The target was a cytoplasmic protein from Paraburkholderia lacunae, possibly a single domain of it.

Target sequence: MIEDRDLALEVSNRMLKINASIDDSIIFVQQHCSVEEIERFKMAMGEVMYKVFEEALIPIYKKHPDLVPKGQRVSGIND

Starting nanobody, numbered sequentially along the chain: QVQLVESGGGLVQAGGTLKLSCAASGSISNIVRMAWYRQAPGKQRELVASIRISGSTEYADSVKGRFTISKDNAENTLYLRMNSLKPEDTAVYYCKAEKVFSVFLLSYWGQGTQVTVSS

Folding the sequences together gives this model.
């Protein structure tokens, strides 16, 4: 819920980069860790990534629906 | 590519019970949330219940205490147990899965299953 569209776009891009870095870390864990460690890490980081969507990205997209990246479905907006 | 197939819908009298199932298949890793939505004729699709990968649940106020969402991780199947059904619960019920992949939140929907509650 950032009023200025250009600032909202910049913030949304920064949040997406954070989730991309978390996803890269999950990939690293999958390649190097035990099955049990992978499961725990994916579960924990899946929650973190979803909270970034829920607390930051979804509110921004509700205010500025045109900022939703092409090919992404956001519940209650373009799904 | 996630495929969702709902089952368990049907005709039931008011006060009755139904259990809906949603079988998930395909590329189902990284699913972080699953949910049931419903849509009555002429109405917007509404959230009924959701469950996150952590096990945390959310319910619409209209179904709290009557409906229970659960997931069997071994079978990759989402359930909705519906007790004390009312005519206003009549709708097509849809299963939804949300998958986080890189920078995307991807949504997948099932085809829906009809629930009809007669008085």
């Amino acid at each position: 819920m950032i009023e200025d569209r250009d600032l909202a776009l910049e913030v949304s891009n920064r949040m997406l980069k954070i989730n991309a870095s978390i996803d890269d870390s999950i990939i690293f864990v999958q390649q190097h860790c035990s099955v049990e460690e992978i499961e725990r890490f994916k579960m924990a980081m899946g929650e973190v990534m979803y909270k970034v969507f829920e607390e930051a990205l979804i509110p921004i997209y509700k205010k500025h629906p045109d900022l939703v990246p092409k090919g992404q479905r956001v519940s209650g907006i373009n799904d | 590519q996630v495929q969702l197939v709902e089952s368990g819908g049907g005709l039931v009298q008011a006060g009755g019970t139904l259990k809906l199932s949603c079988a998930a298949s395909g590329s189902i890793s990284n699913i972080v949330r699953m949910a049931w939505y419903r849509q009555a004729p002429g109405k917007q699709r509404e959230l009924v219940a959701s469950i996150r990968i952590s096990g945390s649940t959310e319910y619409a106020d209209s179904v709290k205490g009557r409906f229970t969402i659960s997931k069997d991780n071994a079978e990759n199947t989402l359930y909705l147990r519906m007790n004390s059904l009312k005519p206003e619960d009549t709708a097509v019920y849809y299963c939804k899965a949300e998958k986080v992949f890189s920078v995307f939140l991807l949504s997948y929907w099932g085809q829906g299953t009809q629930v009809t509650v007669s008085s």

The structures and binding effects that follow, however plausible, were computed and not measured.

The variant with asparagine in place of Arg52, in the binder's CDR2, had lower predicted affinity than the starting design. Arginine had formed salt bridges with target Glu47 and Glu54 and rested against Tyr50, though it sat near the like-charged Lys51. The short, neutral asparagine probably could not span this surface, and no reliable binding arrangement emerged.

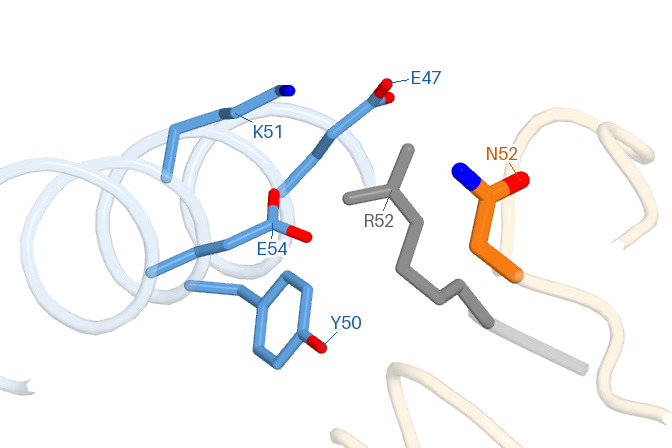
Asparagine in place of Arg52 near target Glu47, Tyr50, Lys51 and Glu54, with the old side chain gray, the new one orange and target residues blue. Throughout, dashed lines are the polar contacts of just the one model drawn; only those that persist from model to model count as bonds in the text.

Tyrosine in place of Ser54 (CDR2), together with threonine in place of Phe104 (CDR3), helped predicted binding. Serine had hydrogen-bonded to target Glu47, whereas the larger tyrosine lay across helical Met43, Ala44 and Glu47 and hydrogen-bonded to the Ala44 backbone. Threonine traded phenylalanine's contact with target Gln72 for a hydrogen bond to the Arg73 backbone. Either change could have supplied the gain, and the pair became the current lead.

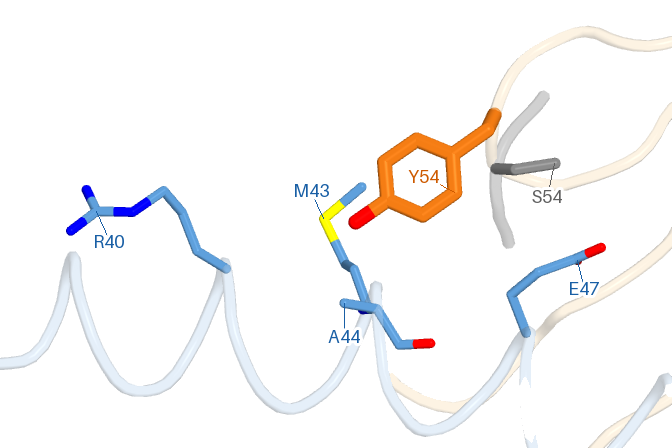
Tyrosine in place of Ser54, with target Arg40, Met43, Ala44 and Glu47.

With proline in place of Ser102 in CDR3, modelled binding improved greatly over the current lead. Both residues touched target Asn19 and Asp23 and hydrogen-bonded to Asn19 through their backbone, so new contacts did not explain the gain. Proline restricts backbone rotation and may have held the loop in its binding shape. It was carried forward.

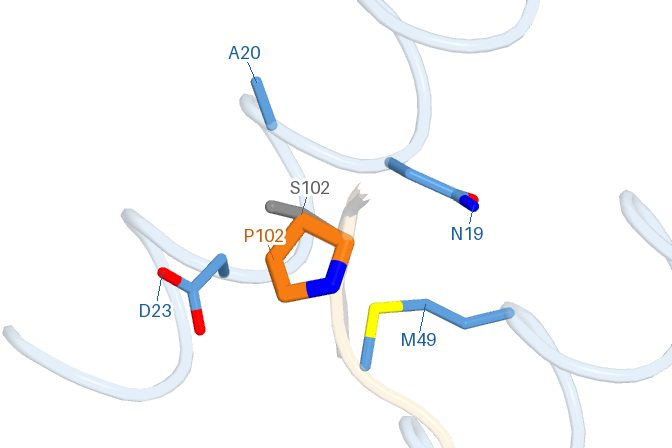
Proline in place of Ser102, with target Asn19, Ala20, Asp23 and Met49.

The variant with methionine in place of Phe101 in CDR3 was predicted to perform worse than the current lead. Phenylalanine had only grazed target Met49 and Phe53, and methionine grazed Phe53 alone. Nearby, binder Leu105 lost contact with target Val74, so the ring may have supported the loop's shape.

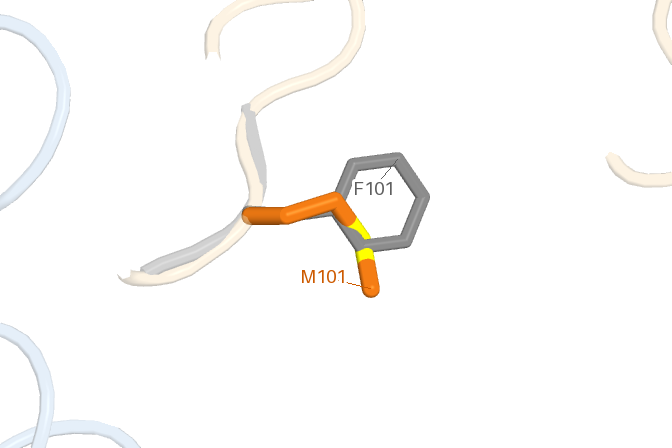
Methionine in place of Phe101, with no target residue close enough to draw.

With glutamate in place of Pro102 and glutamine in place of Thr104, computed affinity fell sharply. Glutamate made no lasting target contact, giving up proline's hold on Asn19 and Asp23. Glutamine kept the hydrogen bond to the target's Arg73 backbone and also touched Gln72. Losing proline and putting a negative charge near Asp23 seemed the likelier cause, although the changes were not separated.

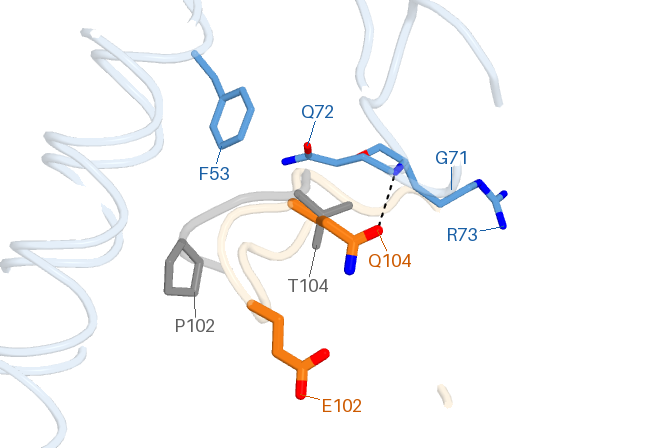
Glutamate in place of Pro102 and glutamine in place of Thr104, with the old binder overlaid on the new pose near target Phe53, Gln72 and Arg73.

Methionine in place of Arg52 gave a predicted affinity similar to the current lead's. The salt bridges disappeared, but methionine lay against target Glu47 and Tyr50, and binder Arg33 gained a hydrogen bond to Tyr50. A long, flexible side chain could apparently serve here without a charge. The lead kept arginine.

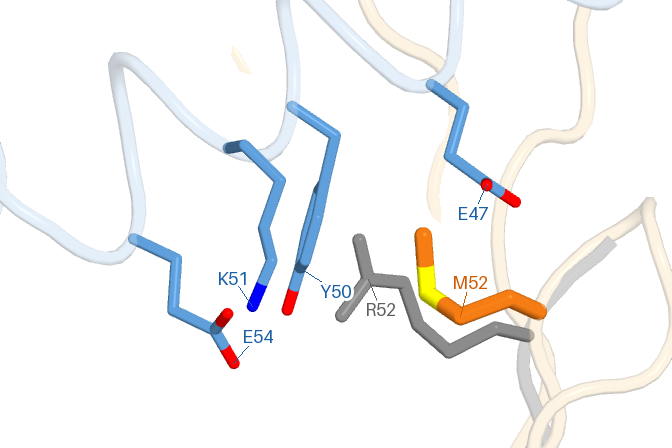
Methionine in place of Arg52, with target Glu47, Tyr50, Lys51 and Glu54.

Glutamate in place of Lys96 in CDR3 hurt modelled binding. Lysine had hydrogen-bonded to target Ser75, which glutamate scarcely reached, and binder Ser107 lost its hydrogen bond to target Asp79. That acidic residue, lysine's salt-bridge partner in the starting design, probably made a negative charge unwelcome.

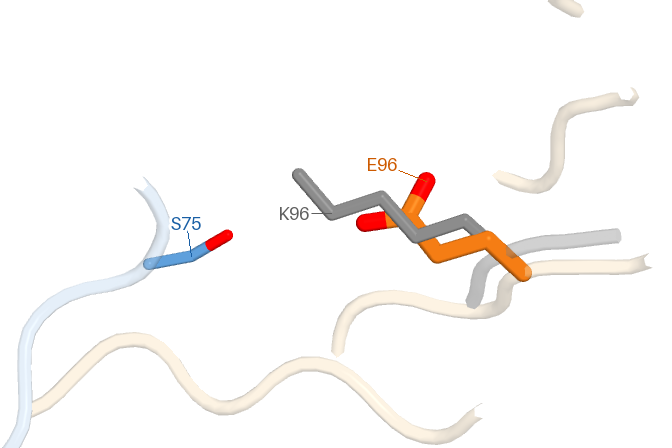
Glutamate in place of Lys96, with target Ser75.

With isoleucine in place of Leu105 and glycine in place of Ser107, both in CDR3, predicted binding improved. Isoleucine kept leucine's contacts with target Tyr50, Phe53 and Ser75, including the backbone hydrogen bond to Ser75, but lost those with Arg73 and Val74. Glycine gave up serine's hydrogen bond to target Asp79, while binder Lys96 regained its salt bridge there. That exchange may have helped, though neither change was tested alone. Both entered the current lead.

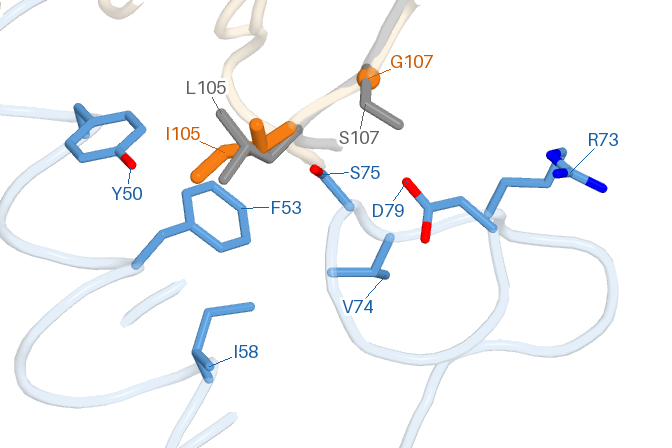
Isoleucine in place of Leu105 and glycine in place of Ser107, with target Tyr50, Phe53, Ser75 and Asp79.

The variant with phenylalanine in place of Val100 (CDR3) and alanine in place of Thr104 performed far worse than the current lead in the predictions, with no dependable pose. Valine had nestled against target Gly46, Met49 and Tyr50, where a ring may have been too bulky. Alanine also lacked the hydroxyl with which threonine could bond to the target's Arg73 backbone.

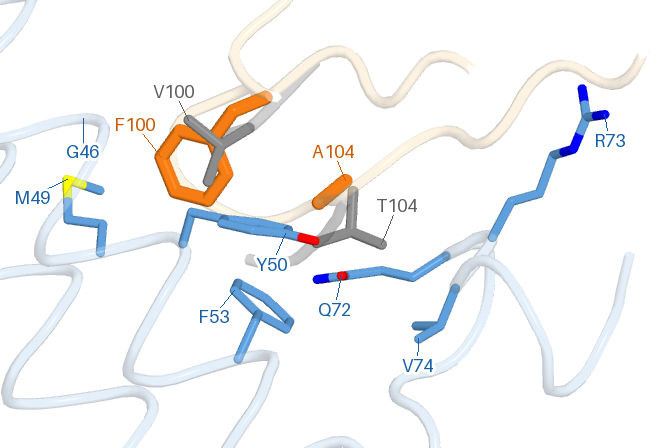
Phenylalanine in place of Val100 and alanine in place of Thr104, with target Gly46, Met49, Tyr50 and Arg73.

With histidine in place of Pro102 and tryptophan in place of Thr104, expected affinity dropped steeply. Histidine lost the bond to target Asn19 and only brushed Asp23 and Met49. Tryptophan reached target Leu16, Tyr61, Pro69 and Gln72 but lost the Arg73 hydrogen bond. Binder Val100 also lost contact with target Gly46 and Tyr50, suggesting that the added bulk had displaced the loop.

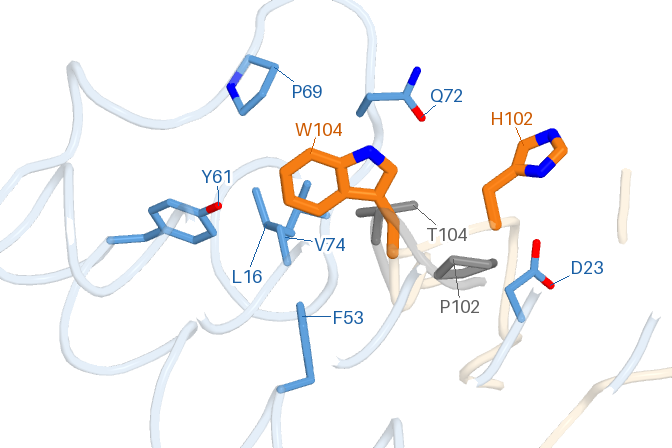
Histidine in place of Pro102 and tryptophan in place of Thr104, with target Leu16, Asp23, Tyr61, Pro69 and Gln72.

Glutamate in place of Ile105 gave far lower predicted affinity than the current lead, and the binder could not be placed with confidence. Isoleucine had sat against the target's aromatic Tyr50 and Phe53. Burying a carboxylate there would probably have stripped it of water without supplying a compensating charge.

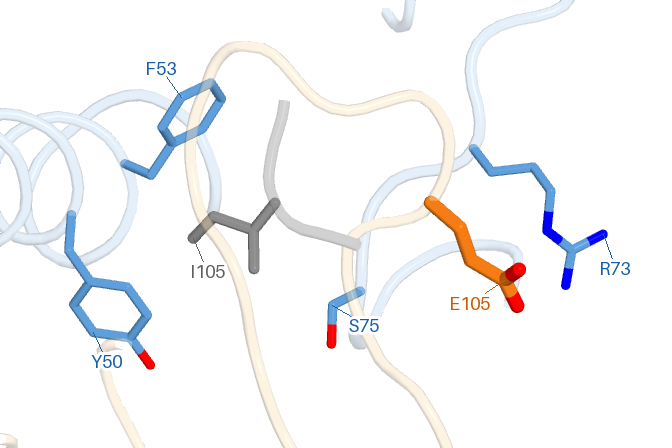
Glutamate in place of Ile105, overlaid on the earlier design's pose, with target Tyr50, Phe53, Arg73 and Ser75.

Aspartate in place of Asn30 (CDR1), combined with valine in place of Arg52, badly hurt computed binding. Asparagine had only skimmed target Lys42, and aspartate found no stable partner. Valine touched target Glu47 but lost both salt bridges and the Tyr50 contact, while binder Tyr54 lost its bond to target Ala44. Valine's short reach was a plausible cause, though aspartate may have contributed.

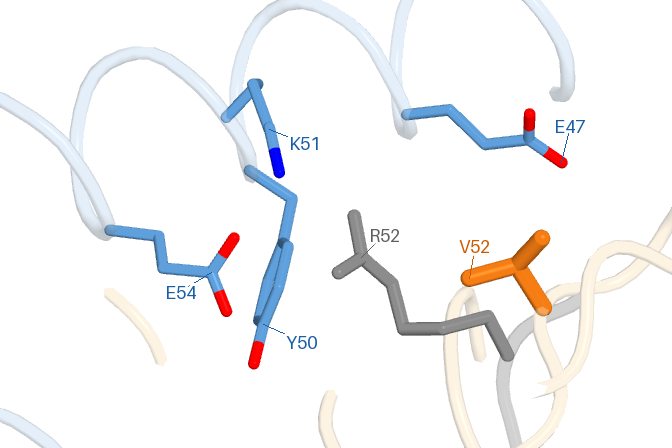
Valine in place of Arg52, with target Glu47, Tyr50, Lys51 and Glu54.

With lysine in place of Pro102 and asparagine in place of Val103, modelled binding deteriorated severely. Lysine kept only faint contact with proline's partners, despite a charge complementary to target Asp23. Asparagine engaged the target more than valine had, touching Leu16, Asn19 and Ala20 and taking over the backbone bond to Asn19. Binder Val100 again lost target Gly46 and Tyr50, consistent with a loop that had shifted without its proline.

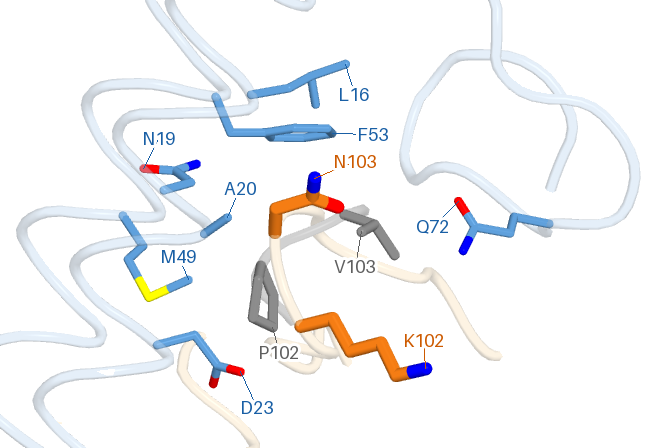
Lysine in place of Pro102 and asparagine in place of Val103, with target Leu16, Asn19, Ala20 and Asp23.

The variant with isoleucine in place of Val103 was predicted to perform on par with the current lead. Both side chains made only glancing contact with target Leu16, Phe53 and Gln72, so the extra carbon apparently added little. Valine stayed.

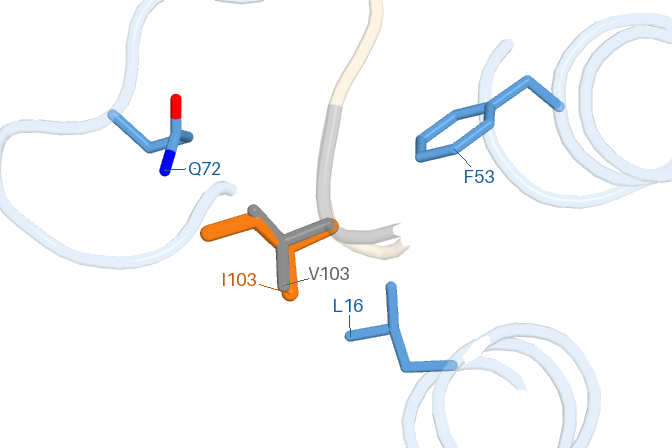
Isoleucine in place of Val103, with target Leu16, Phe53 and Gln72.

With valine in place of Arg52 and asparagine in place of Val100, predicted affinity fell a long way, and no credible pose was found. The pair removed arginine's reach to target Glu54 and put a polar amide where valine had met Gly46, Met49 and Tyr50. Either change could have been responsible.

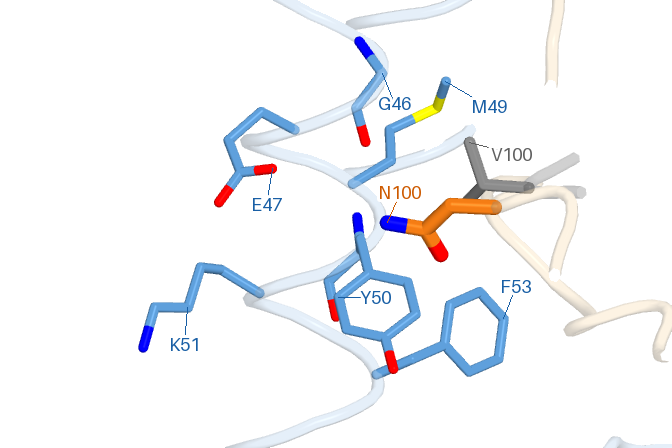
Asparagine in place of Val100, overlaid on the earlier design's pose, with target Gly46, Met49 and Tyr50.

The variant with proline in place of Val100 and valine in place of Ile105 had much lower computed affinity than the current lead and no well-defined position on the target. Both original residues had pressed against target Tyr50. Proline may have bent the loop unfavorably, and the shorter valine may have underfilled the space beside target Phe53.

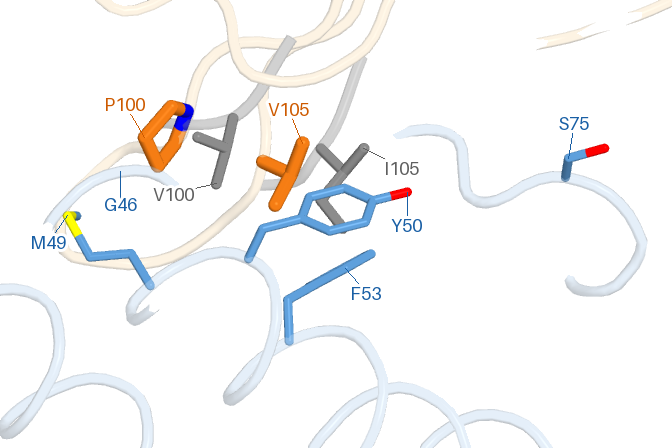
Proline in place of Val100 and valine in place of Ile105, with target Gly46, Met49, Tyr50 and Phe53.

Leucine in place of Arg52 hurt predicted binding. Like methionine earlier, it gave up the salt bridges and lay against target Glu47 and Tyr50, so its contacts did not explain why it fared worse. Its shorter, branched shape may have fitted less well, although the lead had also changed between those comparisons.

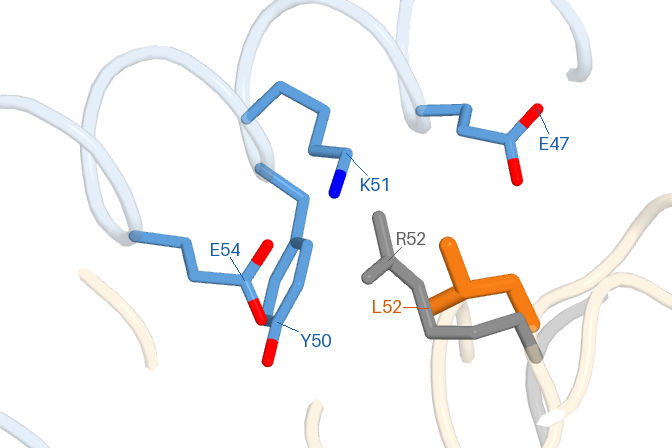
Leucine in place of Arg52, with target Glu47, Tyr50, Lys51 and Glu54.

The best design overall carried Tyr54, Pro102, Thr104, Ile105 and Gly107. It was predicted to bind far better than the starting nanobody, with a confidently modelled interface.

Final sequence: QVQLVESGGGLVQAGGTLKLSCAASGSISNIVRMAWYRQAPGKQRELVASIRIYGSTEYADSVKGRFTISKDNAENTLYLRMNSLKPEDTAVYYCKAEKVFPVTILGYWGQGTQVTVSS

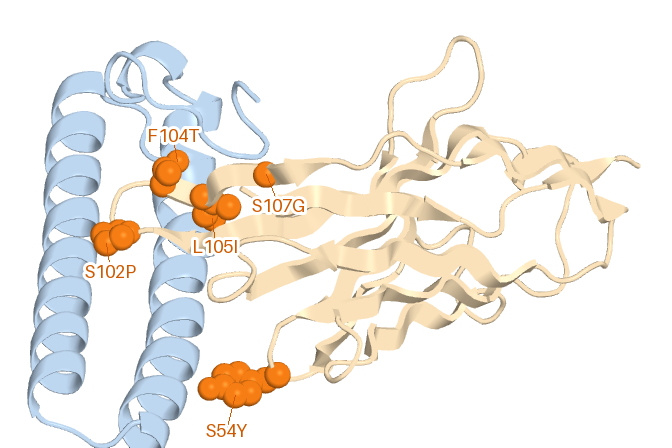
The final complex, with the target pale blue, the binder pale orange and the side chains that differ from the start shown as orange spheres.

The predictions favored a binder that surrounded target Tyr50, with Val32, Arg33, Arg52, Glu98, Val100 and Ile105 all contributing. Compact hydrophobic side chains suited binder positions 100 and 105, and proline at 102, beside target Asn19 and Asp23, gave the clearest gain from a single change. Position 52 favored a long side chain, arginine or methionine, and position 96 favored lysine near target Ser75 and Asp79. Tyr54 on the target's helix, Thr104 bonding to its Arg73 backbone and Gly107 also belonged to the preferred design, although each arrived as part of a pair.

The predictions argued against glutamate at binder positions 96 and 105, asparagine or leucine at 52, and methionine at 101. Every variant that replaced Val100 or Pro102 also fared far worse, always alongside a second change, so the predictions favored leaving both in place.